Target, a DUF91 domain-containing protein from Campylobacter: MNRLLKIDKLIKQRTDKIITCSELNKELVFECNGILFTLIKVDDKTNILLNNQDIRCDYIITSNNTNEIALFIELKGSDISHAFRQIQTMKDRFSKEYLKVYGAIIYSGSPFRTIIQNSIQKAKKSGFKNVFVNRSSLVLKYIKNEIKK

Starting design, a 90-residue minibinder: NSKLDSLFFRYIRDAAVAVSLADELERAKNSSRRKRRRILRLLKKALKSLLRSLKRLRKELRKDSSADAREYRKSVRVNRKAIRKAKRAV

Predicted structure:
Amino acid sequence: MNRLLKIDKLIKQRTDKIITCSELNKELVFECNGILFTLIKVDDKTNILLNNQDIRCDYIITSNNTNEIALFIELKGSDISHAFRQIQTMKDRFSKEYLKVYGAIIYSGSPFRTIIQNSIQKAKKSGFKNVFVNRSSLVLKYIKNEIKK
Amino acid sequence: NSKLDSLFFRYIRDAAVAVSLADELERAKNSSRRKRRRILRLLKKALKSLLRSLKRLRKELRKDSSADAREYRKSVRVNRKAIRKAKRAV
Repeated sequence: MNRLLKIDKLIKQRTDKIITCSELNKELVFECNGILFTLIKVDDKTNILLNNQDIRCDYIITSNNTNEIALFIELKGSDISHAFRQIQTMKDRFSKEYLKVYGAIIYSGSPFRTIIQNSIQKAKKSGFKNVFVNRSSLVLKYIKNEIKK
Repeated sequence: NSKLDSLFFRYIRDAAVAVSLADELERAKNSSRRKRRRILRLLKKALKSLLRSLKRLRKELRKDSSADAREYRKSVRVNRKAIRKAKRAV
């Protein structure tokens, strides 16, 4: 599978302040707390990091240069089970060099809370430090080398 | 090969950060000295990170003959000019 990656299409934001991801009336806000983080849009026609058939999430937020943190983010899905598969696939493929790996799923609709909780626990057993799940919007913070709600 | 994919991801992120900071420094040529110094400090750190990630990626690429490795090598070549420009901005 052949892909040519141009670096000028990969990064959507870089900051030590606040990163905001928005899709389809859903939003993630990430407070960087003075540490430089990078926002990567994975589900973008001009970003050929993955071929068209690969399961992928919407965004990745990664720390630069220290305490290698990756946050895999899904905003577009209405199917919570599929969203968990999306971030799990991204983690399995791209997180080998990261010390702490997190997930974030912002959904629409009304899945049962027990399904969400069971899926979070399954993801933690698979190596996620945490997976944050919320309807419509989510605020996360970088505090003391961790991502917290 | 998840190791190769992860190493390439770190490289391409680092390269894109460095190139973006070099562009930001150019756009800030009429900004305050404090702002330009901050961008330059970040660019220097980004270039140091890029040097390490590119070295690790090249080491792994040398021992991999797969189609994915060939595409990753091509991507490294295509981005050389932009990376050299970012280095010169320092």

The binder's first helix lies across a hydrophobic patch that includes target Ile40, Leu49, Ile60, Phe94 and Tyr98, with target Ile7 and Ile11 farther along. Charged target residues, including Arg14, Arg93 and Glu97, border the site. All structures and binding outcomes here are computed, not measured. Every mutation is in the binder, and each variant is compared with the reference, the best design so far.

## Variant 1

What happens when Ala16→Val, Leu21→Ala and Glu24→Leu in helix 1 are combined with Ser49→Gly in helix 2?

Prediction: The variant ranks worse. In the reference, Ala16 rests on target Ile7 and Ile11, Leu21 and Glu24 engage target Arg14, and Ser49 hydrogen-bonds to target Asn65. The variant cannot be placed reliably, so its new contacts are unknown and no single mutation can be blamed.

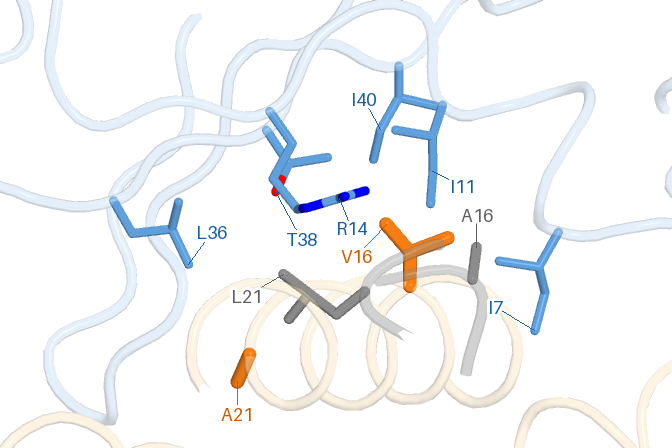
Ala16→Val and Leu21→Ala near target Ile7, Ile11 and Arg14, with old side chains gray, new ones orange and target residues blue. Each close-up shows one of several predicted models, with close polar atoms joined by dashes; some don't hold up in repeat predictions, and the text doesn't count them.

## Variant 2

How does Glu24→Leu fare alone?

Prediction: It scores below the reference, again without a dependable binding mode. Leucine cannot replace glutamate's salt bridge to target Arg14, which suggests that this charge pair helps anchor helix 1.

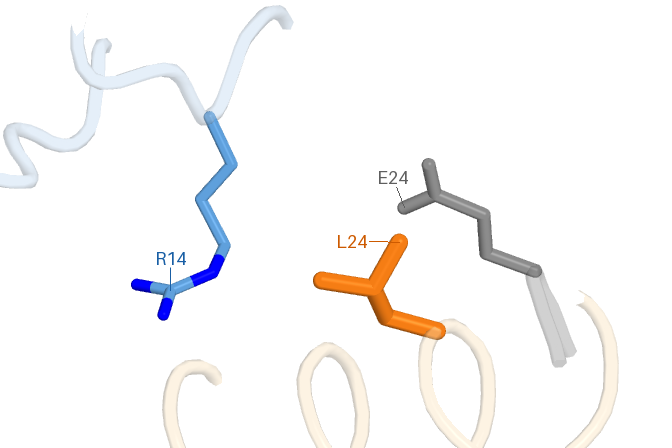
Glu24→Leu beside target Arg14.

## Variant 3

What follows from Ser6→Tyr and Phe9→Ser, both in helix 1?

Prediction: The pair ranks far lower. In the reference, Ser6 hydrogen-bonds to the backbone of target Phe94 and Lys96, while Phe9 sits among target Ile40, Leu49, Ile60, Thr62, Phe94 and Tyr98. The variant's placement is uncertain. Serine probably leaves that hydrophobic pocket empty, and tyrosine may crowd the neighbouring backbone.

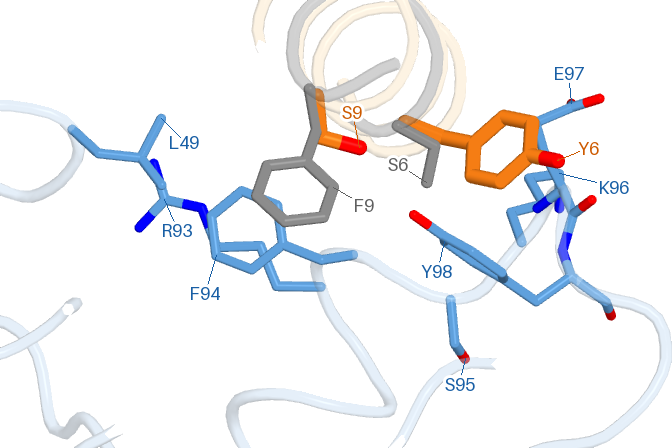
Phe9→Ser and Ser6→Tyr, laid onto the reference pose, near target Leu49, Phe94 and Tyr98.

## Variant 4

Do Ser2→Thr in helix 1 and Lys45→Arg in helix 2 make a difference?

Prediction: The variant ranks better and becomes the reference. Thr2, like the serine before it, only grazes target Asp92, Arg93 and Lys96. Lys45 brushes target Asn65, whereas Arg45 has no consistent partner. These contacts do not explain the gain.

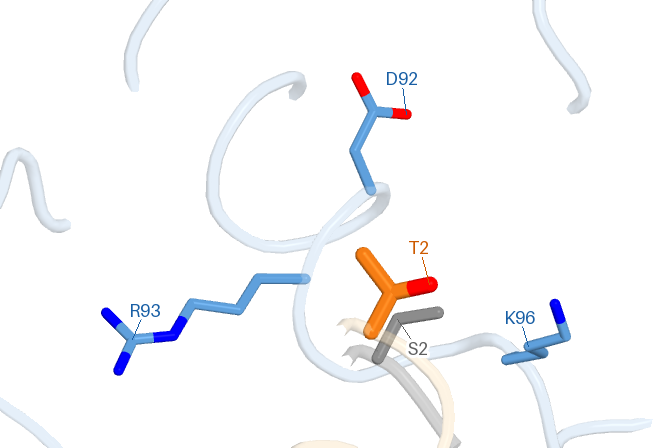
Ser2→Thr near target Asp92, Arg93 and Lys96.

## Variant 5

What does Ser75→Val do in helix 3?

Prediction: It scores far above the reference and is carried forward. Serine hardly reaches target Leu4 and Ile48, but valine packs against target Leu5 and Ile48. A branched nonpolar side chain suits these aliphatic neighbours and likely gives helix 3 a firmer hold.

Helix 1 adjusts too: binder Arg13 gains contacts with target Asn64 and Asn65, and binder Ser6 trades some backbone hydrogen bonds for one to target Arg93.

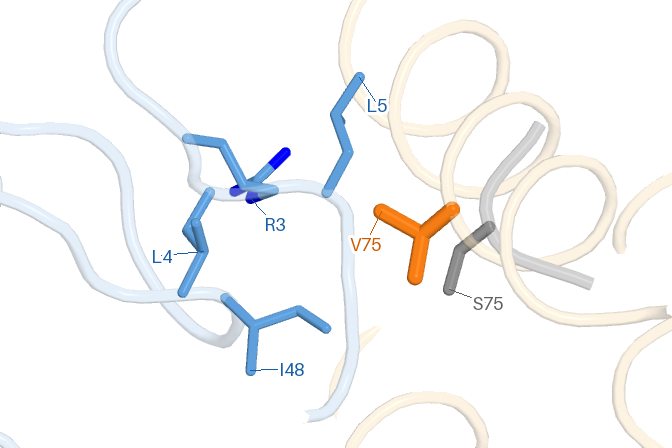
Ser75→Val among target Leu4, Leu5 and Ile48.

## Variant 6

Where do Ile12→Tyr, Arg13→Tyr and Ser20→Glu in helix 1, with Ala46→Ser in helix 2, leave the design?

Prediction: It ranks far worse. In the reference, Ile12 meets target Ile7, Leu10 and Ile48, and Arg13 hydrogen-bonds to target Tyr98 and the backbone of target Ser63, Asn64 and Thr66. Ser20 bonds to target Arg14, while Ala46 skims target Asn65.

No trustworthy complex emerges. Tyrosine could hardly reproduce arginine's spread of hydrogen bonds, though the other mutations may contribute.

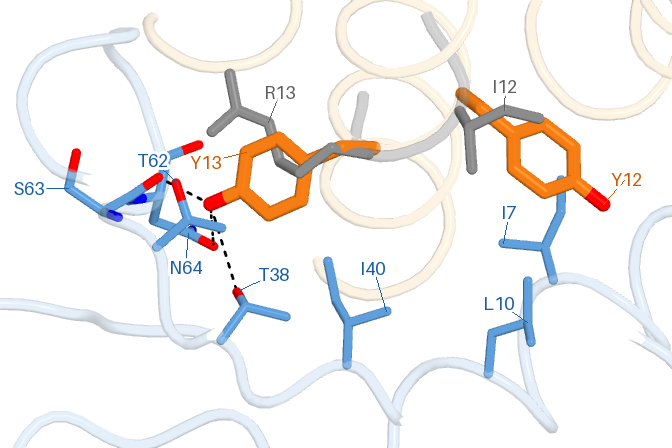
Arg13→Tyr and Ile12→Tyr near target Ile7, Leu10, Ser63 and Asn64.

## Variant 7

How do Val17→Ala in helix 1 and Val75→Gln in helix 3 compare with the reference?

Prediction: Together they score far below it. Val17 packs against target Ile11 and Asn64, whereas alanine makes only glancing contact. Gln75 keeps target Leu5 and adds hydrogen bonds to the backbone of target Arg3 and Leu5, but gives up target Ile48. The new polar contacts apparently cannot repay the packing lost at the two positions.

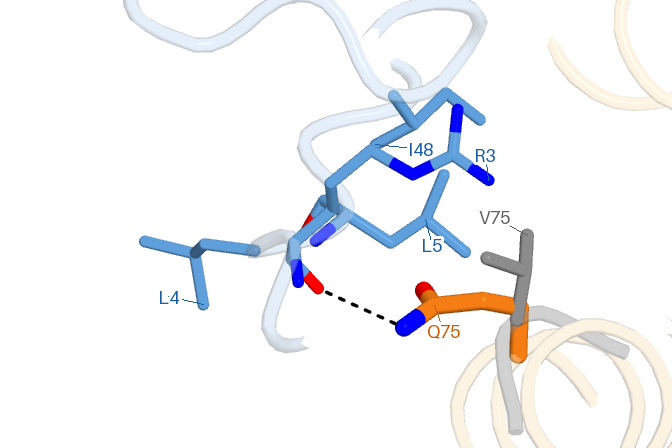
Val75→Gln near target Arg3, Leu5 and Ile48.

## Variant 8

And if Val75→Gln is paired with Ala16→Ile in helix 1?

Prediction: This combination is predicted to be strongly deleterious, and its pose is unresolved. Ala16 fits against target Leu10 and Ile11, where isoleucine may be too bulky. Glutamine also replaces the valine that lies against target Leu5 and Ile48, so either mutation could be responsible.

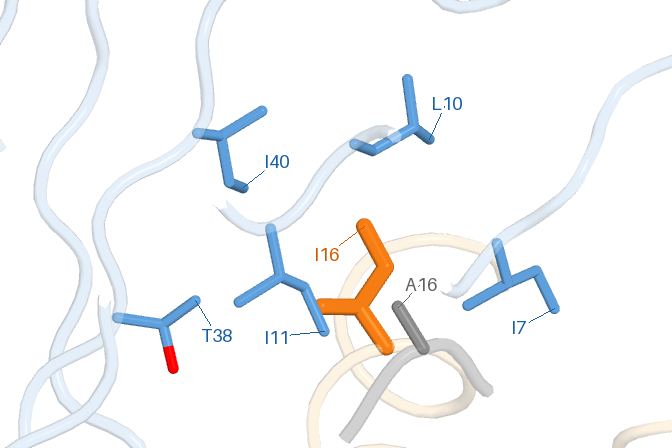
Ala16→Ile near target Ile7, Leu10 and Ile11.

## Variant 9

What comes of Phe9→Leu with Ala16→Ile, both in helix 1?

Prediction: The variant ranks far lower. Leu9 retains only target Leu49 and Phe94 from the pocket that the ring fills. Ile16 reaches target Ile7, Leu10 and Ile40 but loses target Ile11, and binder Arg13 loses backbone hydrogen bonds to target Asn64 and Thr66. Less bulk in the pocket and more at position 16 may seat the helix differently.

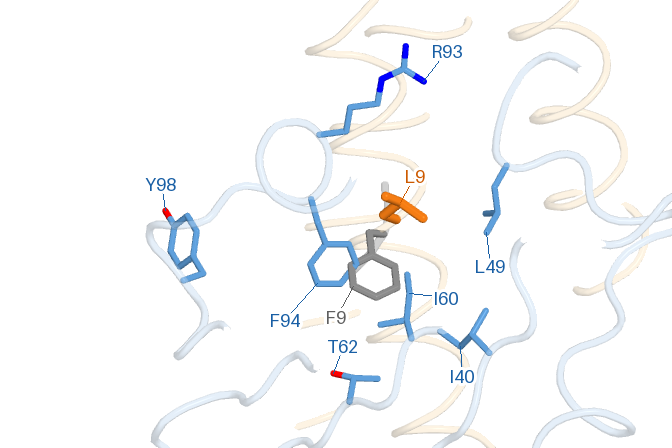
Phe9→Leu among target Ile40, Leu49, Ile60, Phe94 and Tyr98.

## Variant 10

How does helix 1 respond to Ser6→Asn and Phe9→Ile?

Prediction: The design scores far below the reference. The binder shifts, and Ile9 touches only target Phe94. Asn6 bonds to target Arg93 but loses serine's contact with target Lys96. Binder Asp5 leaves its salt bridge with target Arg93 and ends up near the like-charged target Asp54. Hydrophobicity alone seems insufficient at position 9, although Asn6 may share the blame.

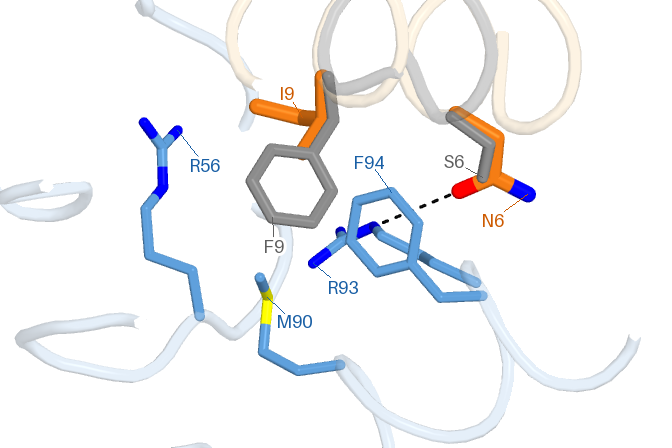
Phe9→Ile and Ser6→Asn near target Arg93 and Phe94, with the old binder laid onto the new pose.

## Variant 11

What is the effect of Val17→Leu in helix 1 with Ser49→Glu in helix 2?

Prediction: The pair ranks far worse. Leu17 leans on target Arg14 instead of target Ile11 and Asn64. Glu49 finds no lasting partner, forfeiting serine's hydrogen bond to the backbone of target Asn65. Binder Arg13 also loses contacts with target Asn64 and Asn65, so the longer side chains may disturb the fit along this loop.

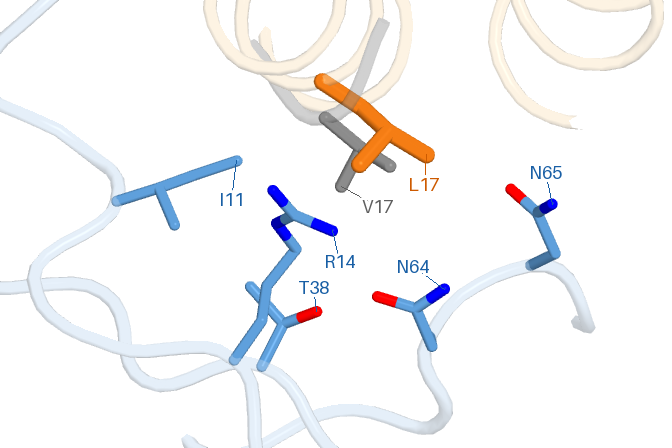
Val17→Leu near target Ile11, Arg14 and Asn64.

## Variant 12

What does Val17→Ala do by itself?

Prediction: It ranks lower. Alanine gives up the packing on target Ile11 and Asn64 and just brushes target Arg14, so it seems too small for the space. The drop is milder than in variant 7, suggesting that Val75→Gln carries its own cost there.

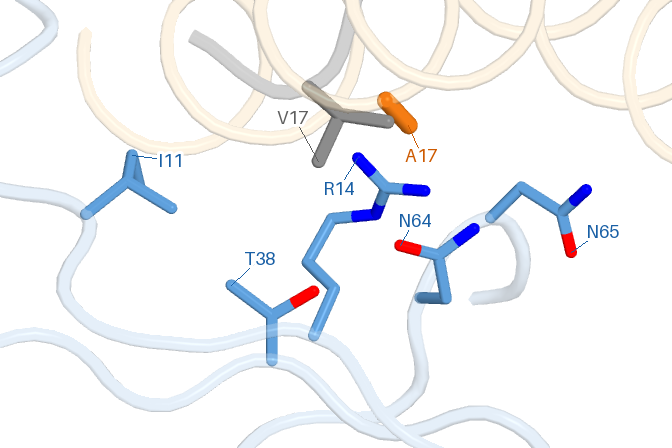
Val17→Ala near target Ile11, Arg14 and Asn64.

## Variant 13

How do Lys3→Arg, Ser6→Gly, Ala15→Leu and Ser20→Asp, all in helix 1, fare together?

Prediction: They are predicted to be beneficial, and this variant becomes the reference. Leu15 packs on target Ile7, which alanine scarcely reaches. Asp20 turns a hydrogen bond with target Arg14 into a salt bridge, and binder Tyr72 gains a hydrogen bond to target Arg93.

Arg3 remains marginal near target Lys96, and Gly6 gives up serine's hydrogen bonds to the target backbone. The added packing and charge pairing plausibly outweigh that loss, but no mutation is tested alone.

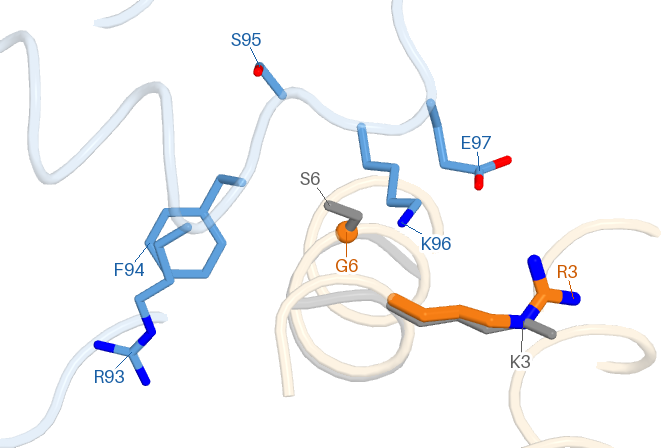
Ser6→Gly and Lys3→Arg near target Arg93, Phe94 and Lys96.

## Variant 14

What about Asp5→Asn and Leu7→Val in helix 1, Arg56→Asn in helix 2 and Tyr72→Gln in helix 3?

Prediction: The variant scores far below the reference. There, Asp5 and Tyr72 engage target Arg93, while Leu7 and Arg56 engage target Glu97. The variant has no reliable docked structure. Neutral asparagines cannot keep the salt bridges of Asp5 and Arg56, a plausible cause, though the shorter side chains at 7 and 72 may also matter.

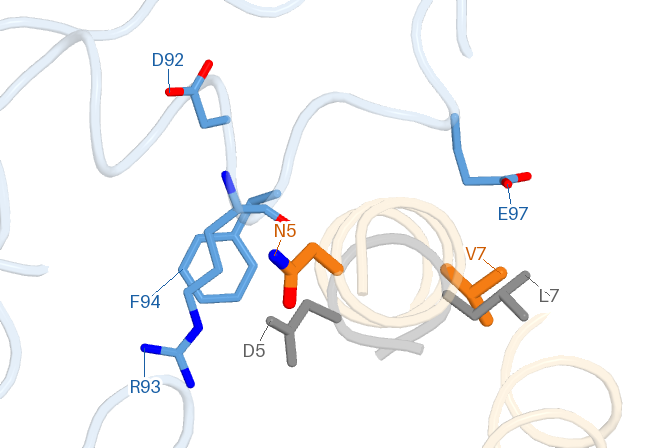
Asp5→Asn and Leu7→Val, laid onto the reference pose, near target Arg93 and Glu97.

## Variant 15

How do Phe8→Leu and Phe9→Tyr in helix 1 combine with Glu71→Ile and Tyr72→Ala in helix 3?

Prediction: The result ranks far worse, and its binding mode is unclear. In the reference, Phe8 covers target Leu49, Tyr72 contacts target Arg3 and Arg93, and Glu71 is peripheral. Tyr9 would bring a hydroxyl into the largely nonpolar pocket, which may be costly, but the rings removed at 8 and 72 could equally explain the outcome.

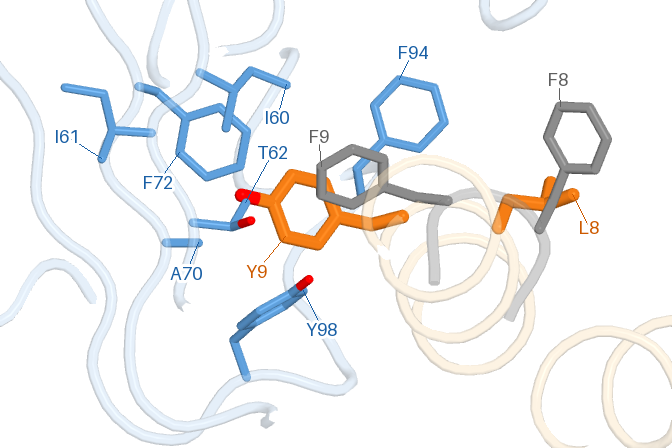
Phe9→Tyr and Phe8→Leu, laid onto the reference pose, near target Ile60, Thr62, Phe94 and Tyr98.

## Variant 16

What do Arg3→Lys and Gly6→Arg bring to helix 1?

Prediction: The pair ranks far lower, with no convincing placement. Position 3 only skims target Lys96 and holds lysine in earlier references, so suspicion falls on Arg6. Glycine lies beside target Arg93, Phe94 and Glu97, where a long cationic side chain may clash or be repelled by target Arg93 and Lys96.

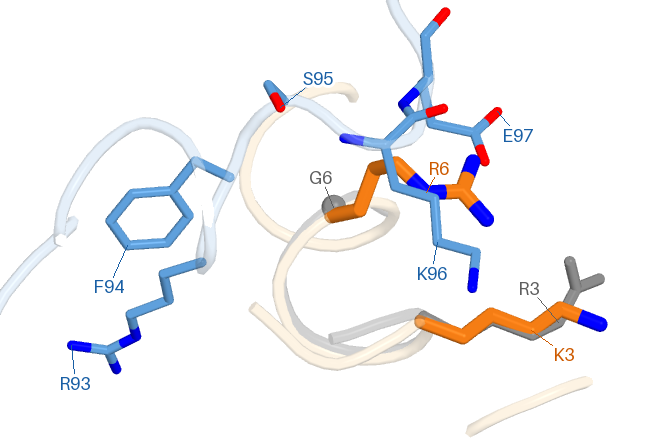
Gly6→Arg and Arg3→Lys, laid onto the reference pose, near target Arg93, Phe94 and Lys96.

## Variant 17

How does Val17→Phe in helix 1 compare?

Prediction: It scores below the reference. Valine here packs on target Ile11 and Arg14, while the ring reaches target Ile11, Thr38, Asn64 and Asn65. However, binder Phe9 loses target Thr62, and binder Arg13 loses target Ile40 and its backbone hydrogen bond to target Ser63. The larger residue seems to gain contacts at its neighbours' expense.

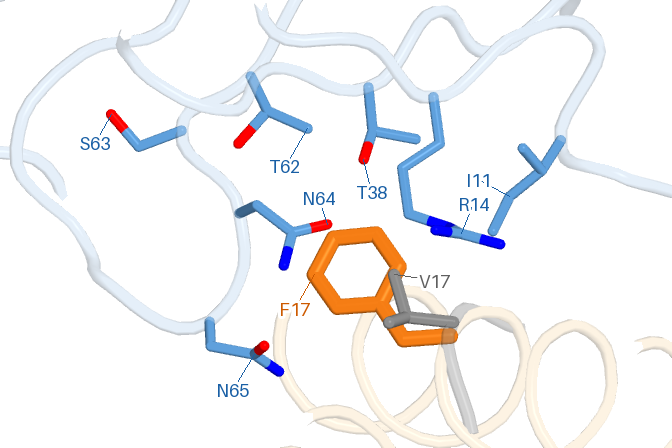
Val17→Phe among target Ile11, Thr38, Asn64 and Asn65.

## What the target wants

The best design is variant 13, which ranks far better than the start and has a confidently modelled interface. It carries Ser2→Thr, Lys3→Arg, Ser6→Gly, Ala15→Leu, Ser20→Asp, Lys45→Arg and Ser75→Val.

Final design: NTRLDGLFFRYIRDLAVAVDLADELERAKNSSRRKRRRILRLLKRALKSLLRSLKRLRKELRKDSSADAREYRKVVRVNRKAIRKAKRAV

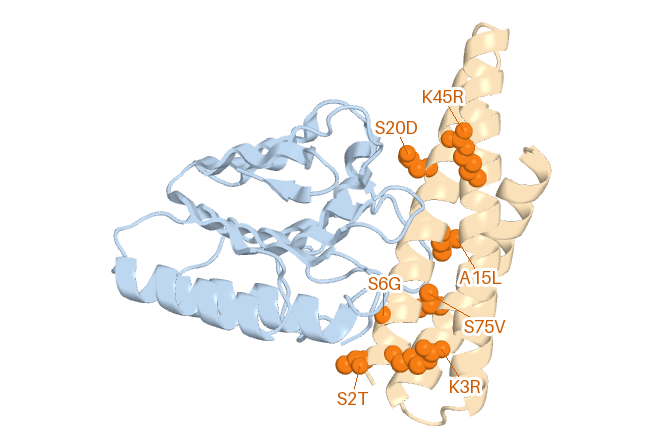
The whole final complex, with the target pale blue, the binder pale orange and side chains that differ from the start as orange spheres.

The predictions favor Phe9 in the pocket around target Ile60, Phe94 and Tyr98, and Arg13 along the backbone of target Ser63, Asn64 and Thr66. Every variant replacing either ranks far lower, though always with other mutations present. The clearest single gain is nonpolar Val75 against target Leu5 and Ile48. Leu15 on target Ile7 fits the same pattern.

Around this core, the predictions favor complementary charges: Asp20 and Glu24 for target Arg14, Asp5 for target Arg93, and Arg56 for target Glu97. Of these, only Glu24 is tested alone.

Size also appears to matter. The higher-ranking designs keep glycine or serine at binder position 6, alanine at 16 and valine at 17, where both alanine and phenylalanine score lower. The predictions argue against bulk at 6 and 16, polar residues at 75, and removing the charges that pair with the rim of the site.